# Minibinder design against a Caudoviricetes helix-turn-helix protein

The target is a helix-turn-helix DNA binding domain protein from Caudoviricetes, the tailed phages. The sequence used may be just one domain of it.

Target: MSDIYVKPRTASVTLRCDKCGTGWESDLYRPERWGDEVKAAQPAFDAGWTLYVAARGRRVYCPHHRPTVPMRLLHGTPNRG

Starting binder, 92 residues: SEDDLAGGLFLEFDAGNGNFLALSPDMTADEIIDALSDFVNADLSKENRTMTKSDMLEISRMVRRFLRAIGMSKKDIKRIDKVLDRLLKLFQ

Structure prediction before any mutation:
Amino acid sequence: MSDIYVKPRTASVTLRCDKCGTGWESDLYRPERWGDEVKAAQPAFDAGWTLYVAARGRRVYCPHHRPTVPMRLLHGTPNRG
Amino acid sequence: SEDDLAGGLFLEFDAGNGNFLALSPDMTADEIIDALSDFVNADLSKENRTMTKSDMLEISRMVRRFLRAIGMSKKDIKRIDKVLDRLLKLFQ
Repeated sequence: MSDIYVKPRTASVTLRCDKCGTGWESDLYRPERWGDEVKAAQPAFDAGWTLYVAARGRRVYCPHHRPTVPMRLLHGTPNRG
Repeated sequence: SEDDLAGGLFLEFDAGNGNFLALSPDMTADEIIDALSDFVNADLSKENRTMTKSDMLEISRMVRRFLRAIGMSKKDIKRIDKVLDRLLKLFQ
């Protein structure tokens, strides 16, 4: 039986491609102390999404795009998926 | 337009009481501070507050992780940390 009066606290993360604007949204998760936000995005990285370090933050690309200038990869694989 | 949308990593958090926190990578530190303050004040304005100090500590950890994940500067993270510490003092 569900508890109608108590709702668990949940989060989700979204990735949006810096080239084309396409989105990917994680499943809902319960945030815990170990930075689950990046872990919640792991299925996207496994599917070919990438996250790179840029001068002003991070850049995110869908499986069909990669940066046009050299940047350091933080998550995902550098090969085009 | 889709060209107006910033790329990056976005966070949405549902507090479970109808109160919701949404953070995006194109927000300035001041905008994030306002969003956090509004989120806490919305909870505190309720007759039966739903968040405890422990809840606020967990939310603070989540926010810090997210700010690092989107590559926010150390200077801005420090500013936001000070606000989170002040907001934490509003709970028992």

The site centers on the target's strand from T10 to R16, which pairs with the binder's first strand through backbone hydrogen bonds. Next to it, the target's R9, P31, W34, G35 and E37 meet the binder's second helix. All structures and outcomes here are computed, and none has been checked by experiment. Changes always refer to binder residues, and each trial is built on, and compared with, the best design so far.

Trial 1. L11F with D14M underperforms the starting design by a wide margin in silico. In the binder's first strand, L11 grazes the target's A11, S12, V13, Y29 and E37, while D14 pairs its backbone with target T10. The variant has no reliable placement on the target. A rigid ring at position 11 may not fit, but the two changes cannot be separated.

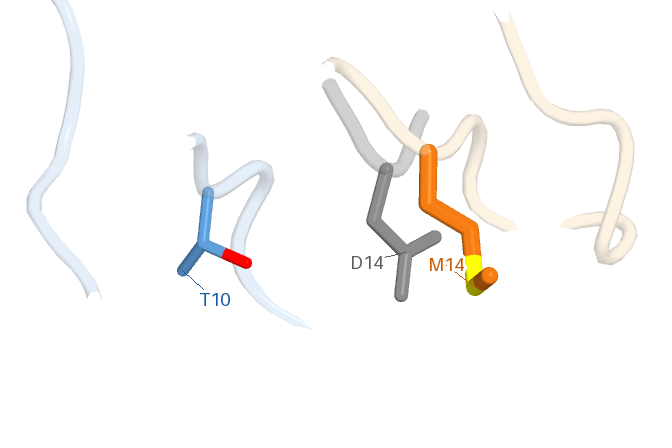
D14M beside target T10, overlaid on the earlier pose, with the old side chain gray, the new one orange and target residues blue. Throughout, dashed lines are the polar contacts of just the one model drawn; the discussion ignores those that don't recur across predictions.

Trial 2. T50V heavily underperforms in silico. This loop threonine makes a backbone hydrogen bond to target R9, and with valine no dependable complex is predicted. Valine has the same backbone and a similar shape, so the missing hydroxyl may matter, perhaps for holding the loop in position.

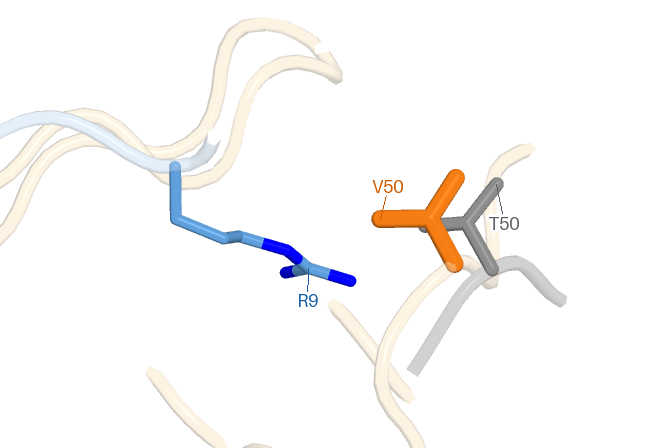
T50V next to target R9.

Trial 3. With L11N alone, the design falls far behind in silico. Leucine's light contacts with the target's strand and Y29 give way to an uncertain pose. Asparagine is shorter and polar, which suggests that leucine's shape and greasiness matter to the interface or to the binder's own fold.

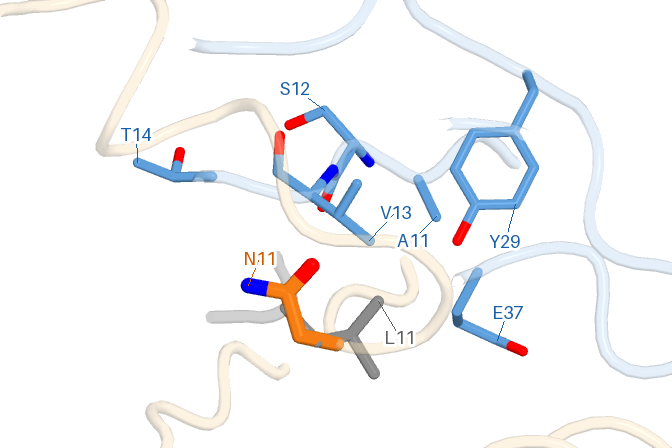
L11N overlaid on the earlier pose, near target A11, S12, V13 and Y29.

Trial 4. L9Q and D55A together underperform severely in silico. L9, in the strand, rests against the target's hydrophobic V13 and L15, and D55, in the second helix, forms a salt bridge with target R9. The variant finds no convincing position. Either a polar amide on that greasy patch or the loss of the charge pair could be responsible.

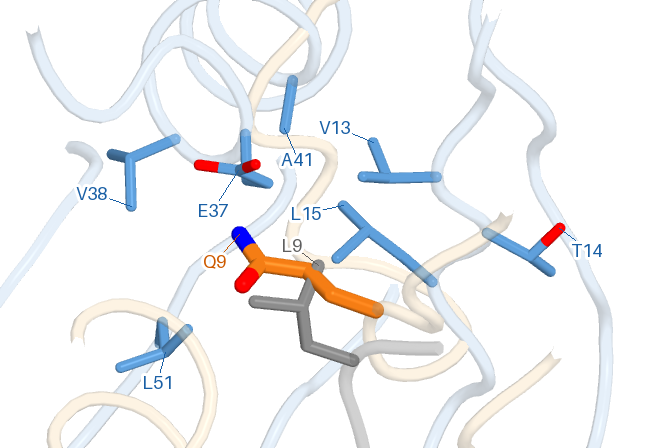
L9Q overlaid on the earlier pose, near target V13 and L15.

Trial 5. M62N does much worse in silico. The methionine reaches from the second helix to lie against target P31, and the asparagine variant cannot be placed with confidence. A short amide is probably a poor substitute for a long, flexible, nonpolar chain against a proline ring.

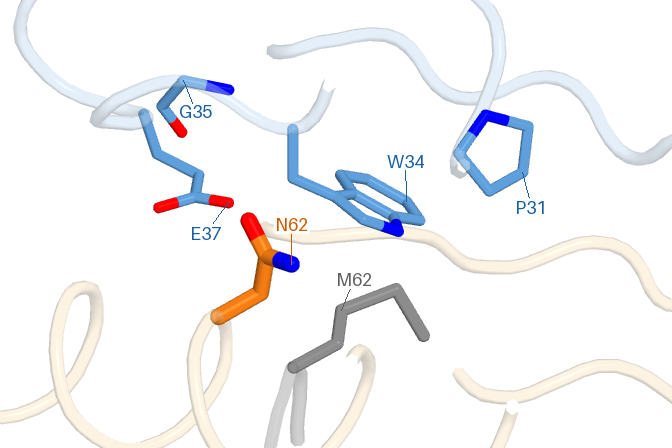
M62N with target P31, W34, G35 and E37.

Trial 6. The pair E2H and D14E underperforms by a large margin in silico. E2, near the binder's N-terminus, has no persistent target contact, and D14 bonds to target T10 through its backbone. Glutamate keeps the charge and could keep that bond, so the contacts do not explain why the pose becomes unreliable.

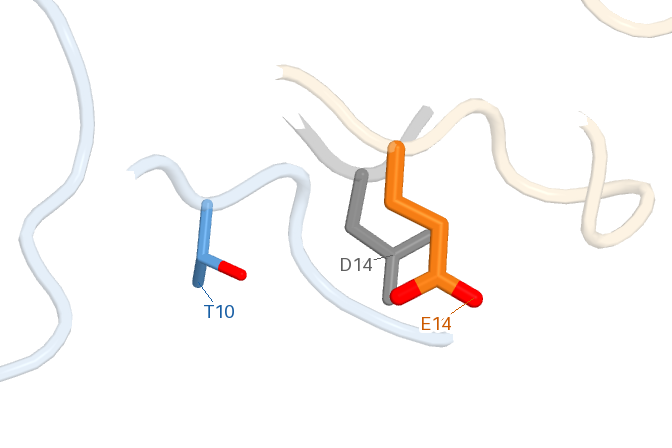
D14E overlaid on the earlier pose, beside target T10.

Trial 7. F13W strongly underperforms in silico. The phenylalanine, in the binder's strand, nestles among the target's R9, T10 and P31, whereas tryptophan yields no trustworthy pose. Its double ring may be too large for that space.

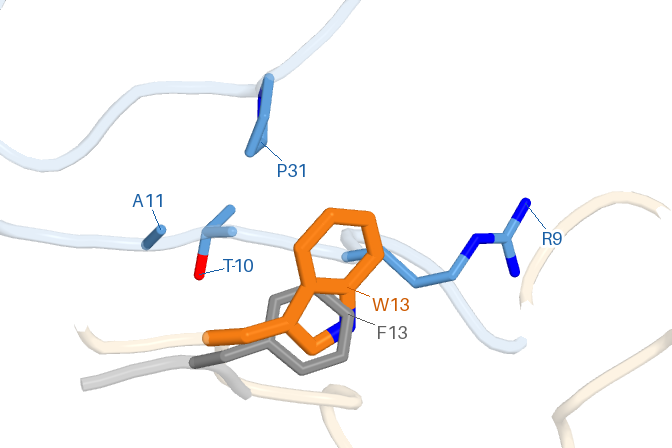
F13W among target R9, T10, A11 and P31.

Trial 8. F13L also lands far below the starting design in silico. With leucine replacing the ring between target R9 and P31, the binder's position is uncertain. Hydrophobicity alone seems insufficient, possibly because arginine and proline both sit well against a flat aromatic face.

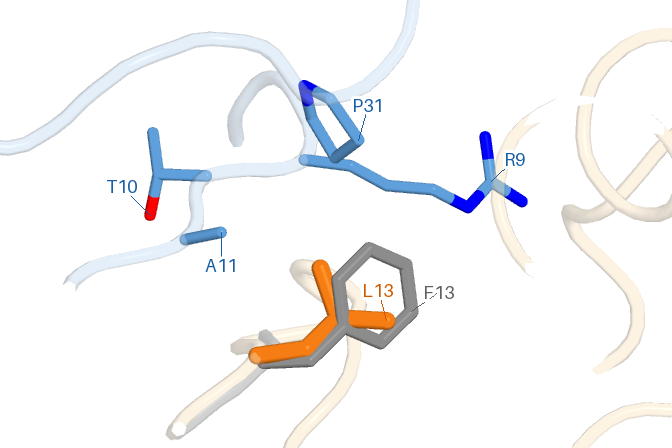
F13L among target R9, T10, A11 and P31.

Trial 9. Combining F13V and D14N makes the design underperform badly in silico. Valine removes the ring that meets target R9 and P31, asparagine removes the charge opposite target T10, and no clear pose emerges. The result agrees with a need for a ring at position 13, though D14N may contribute.

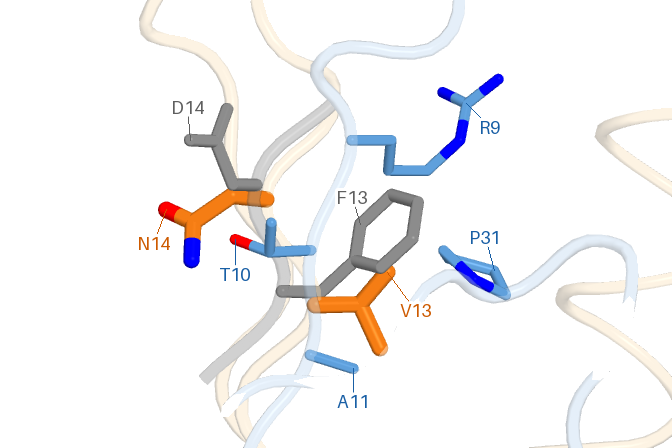
F13V and D14N with target R9, T10, A11 and P31.

Trial 10. F13Y outperforms the starting design in silico. Tyrosine keeps the ring against target R9 and P31, though the contact with T10 drops away, and the binder's E58 now also touches P31. A single six-membered ring appears to suit this space. No hydrogen bond from the added hydroxyl shows up, so the gain may come from slightly shifted packing. F13Y is carried forward in the best design so far.

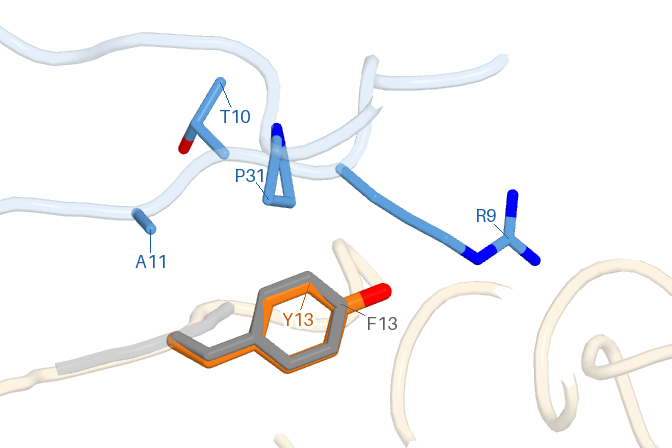
F13Y among target R9, T10, A11 and P31.

Trial 11. Adding F10Y and L57R gives a design that outperforms the best design so far in silico. Like the phenylalanine before it, Y10 pairs its backbone with target T14 and lies across T14 and R16. Position 57, in the second helix, makes no lasting target contact as either residue. Elsewhere, the binder's L5 gains contact with target R16, while E58 loses its contact with P31. Tyrosine may suit these polar neighbors, and arginine may suit the helix surface, but neither change can take the credit alone. Both are kept, along with F13Y.

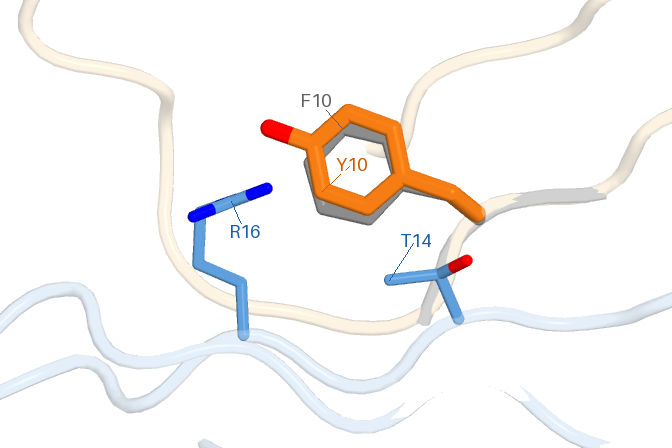
F10Y beside target T14 and R16.

Trial 12. L11M plus D55E underperforms markedly in silico. M11 still only brushes the target, and E55 preserves the salt bridge to target R9. The binder's Y13 gains a hydrogen bond to R9 and its R68 gains one to target R58, but its T50 loses one to R9. The longer acid may disturb the arrangement around R9, although the methionine could equally be at fault.

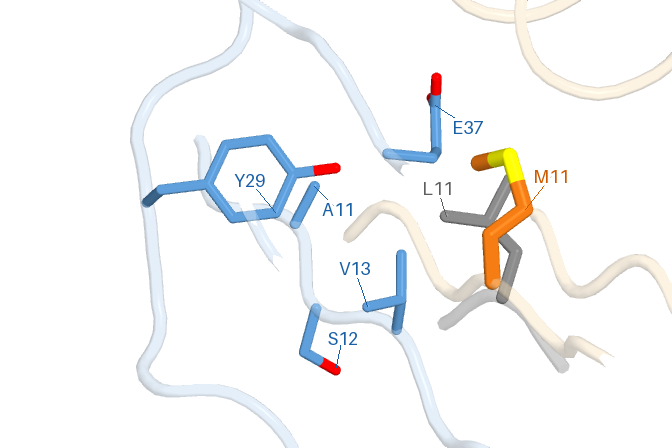
L11M near target A11, S12, V13, Y29 and E37.

Trial 13. For E58R, the in silico result is far poorer than the best design so far. The binder's E58, in the second helix, touches target E32 despite their like charges, so arginine might be expected to help. Instead the pose becomes doubtful, which the contacts do not explain. Repulsion from the binder's neighboring R57 or from target R9 is one possibility.

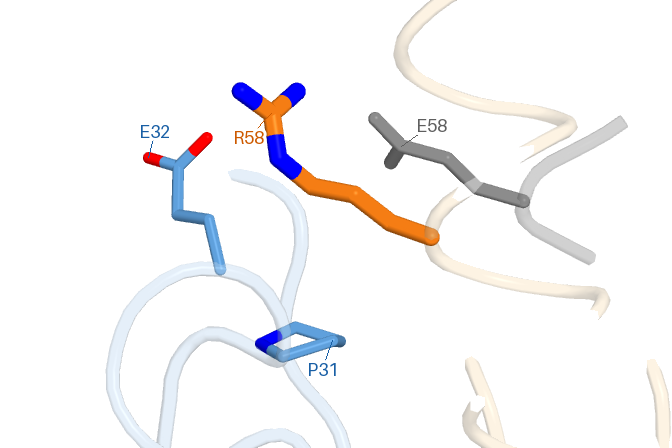
E58R beside target P31 and E32.

Trial 14. A6Y with G71E substantially underperforms in silico. Both are loop positions with only faint target contact, and Y6 grazes target R16 just as alanine does. E71 adds a backbone hydrogen bond to target R58, a salt bridge with target R72 and contact with target L74, while the binder's L5 loses its hold on R16. That loss, or strain from replacing a flexible glycine, may outweigh the new contacts.

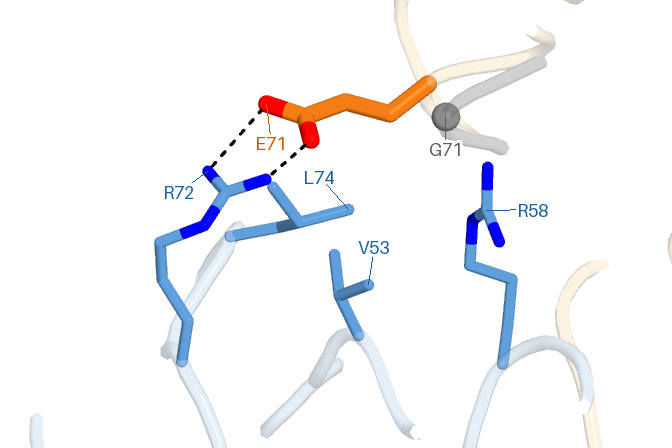
G71E near target R58, R72 and L74, with the old binder overlaid on the new pose.

Trial 15. Y10Q underperforms by a long way in silico. Glutamine could in principle keep the backbone bond to target T14, but it lacks the ring that covers T14 and R16, and no reliable pose remains. Since phenylalanine and tyrosine both fit here, the aromatic surface is probably what counts.

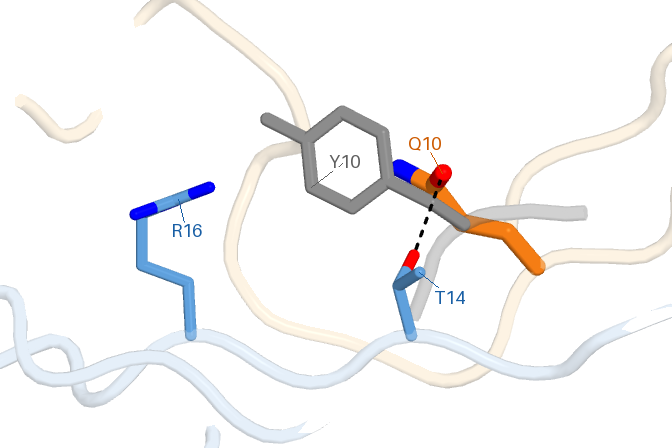
Y10Q beside target T14 and R16.

Trial 16. Together, L11S and A69Y fare far worse in silico. L11 lightly contacts the target's strand and Y29, and A69, in the second helix, just reaches target R58. The variant has no well-defined position. A small polar residue at position 11 recalls trial 3, but the bulky tyrosine could also crowd the interface.

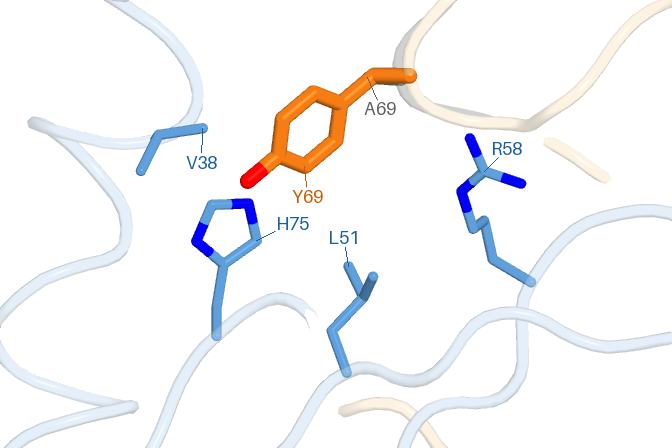
A69Y overlaid on the earlier pose, near target V38, L51, R58 and H75.

Trial 17. M62K sharply underperforms in silico. Lysine roughly matches the reach of the methionine that lies against target P31, and the target has acidic residues nearby, yet no credible pose results. Taken with M62N, this suggests that the position needs a nonpolar side chain as well as length.

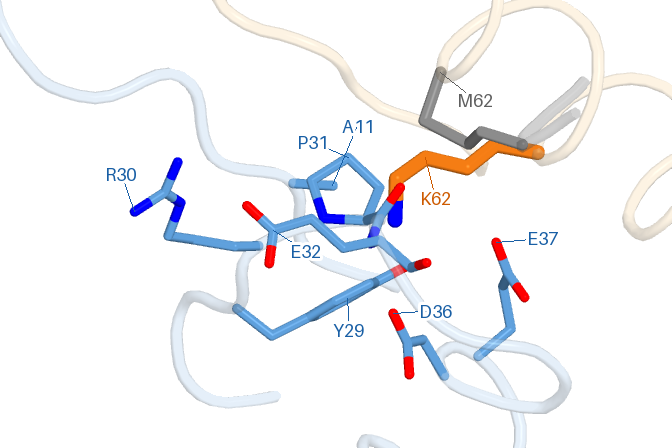
M62K overlaid on the earlier pose, near target P31, E32, D36 and E37.

Trial 18. G7N leaves the design far behind in silico. The glycine sits in the loop just before the binder's strand and skims the target's R16, C17 and D18. With asparagine the placement is uncertain, perhaps because there is little room for a side chain or the turn needs glycine's flexibility.

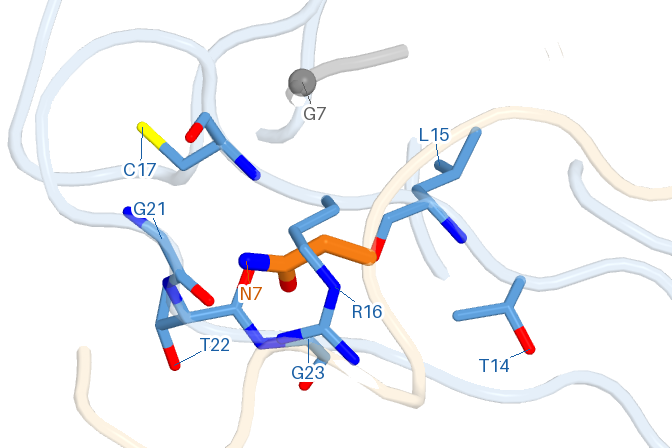
G7N overlaid on the earlier pose, near target L15, R16 and C17.

Trial 19. Y13F with M62A greatly underperforms in silico. Both original residues contact target P31, and the variant has no dependable pose. Phenylalanine fits in the starting design, so trimming the methionine is the likelier main cause, though M62A is not tested alone.

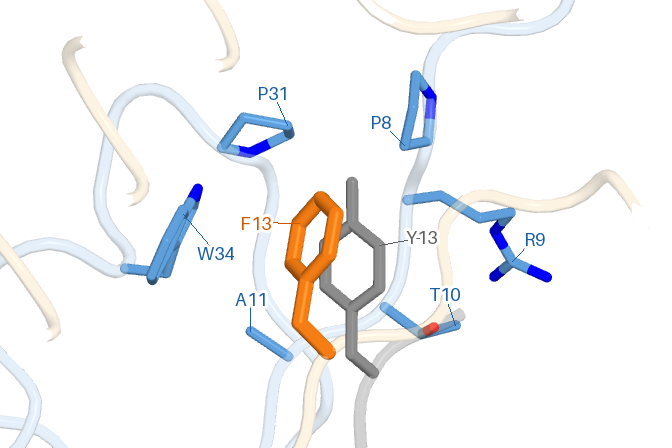
Y13F near target R9, T10, P31 and W34.

The best design overall comes from trial 11. It carries F10Y, F13Y and L57R, far outperforms the starting design in silico, and has a confidently predicted interface.

Final binder: SEDDLAGGLYLEYDAGNGNFLALSPDMTADEIIDALSDFVNADLSKENRTMTKSDMREISRMVRRFLRAIGMSKKDIKRIDKVLDRLLKLFQ

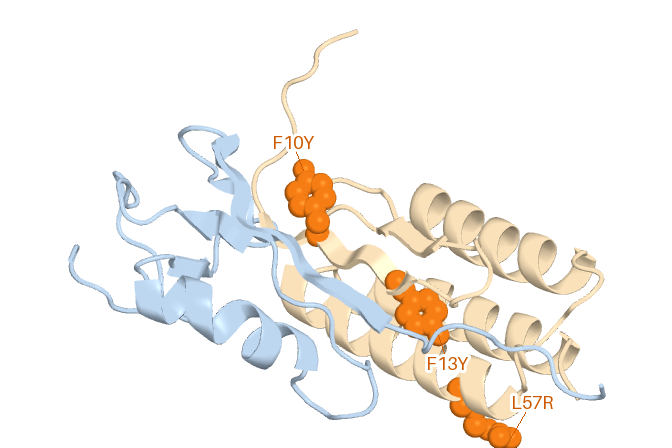
The final complex, with the target pale blue, the binder pale orange and the side chains that differ from the start as orange spheres.

For this target, the predictions favor a binder strand whose backbone, at G8, Y10, E12 and D14, pairs with the target's R16, T14, S12 and T10. Along that strand they favor leucine at position 9 against target V13 and L15, an aromatic ring at position 10 across target T14 and R16, and a single ring, preferably tyrosine, at position 13 between target R9 and P31. Leucine at position 11 and glycine at position 7 are best kept, light as their contacts are.

Beyond the strand, the favored design holds target R9 with hydrogen bonds from T50 and a salt bridge from D55. Its nonpolar M62 covers target P31, and its R65 lies against target W34 and pairs with target E37, though position 65 is never varied.

The predictions disfavor tryptophan or aliphatic residues at position 13, glutamine at position 10, polar or charged residues at position 62, valine at position 50 and arginine at position 58. Every variant that replaces D14 also does poorly, though always alongside another change. Extra hydrogen bonds or salt bridges do not by themselves improve predicted binding, so the contacts around target R9, R16 and P31 are the ones to preserve first.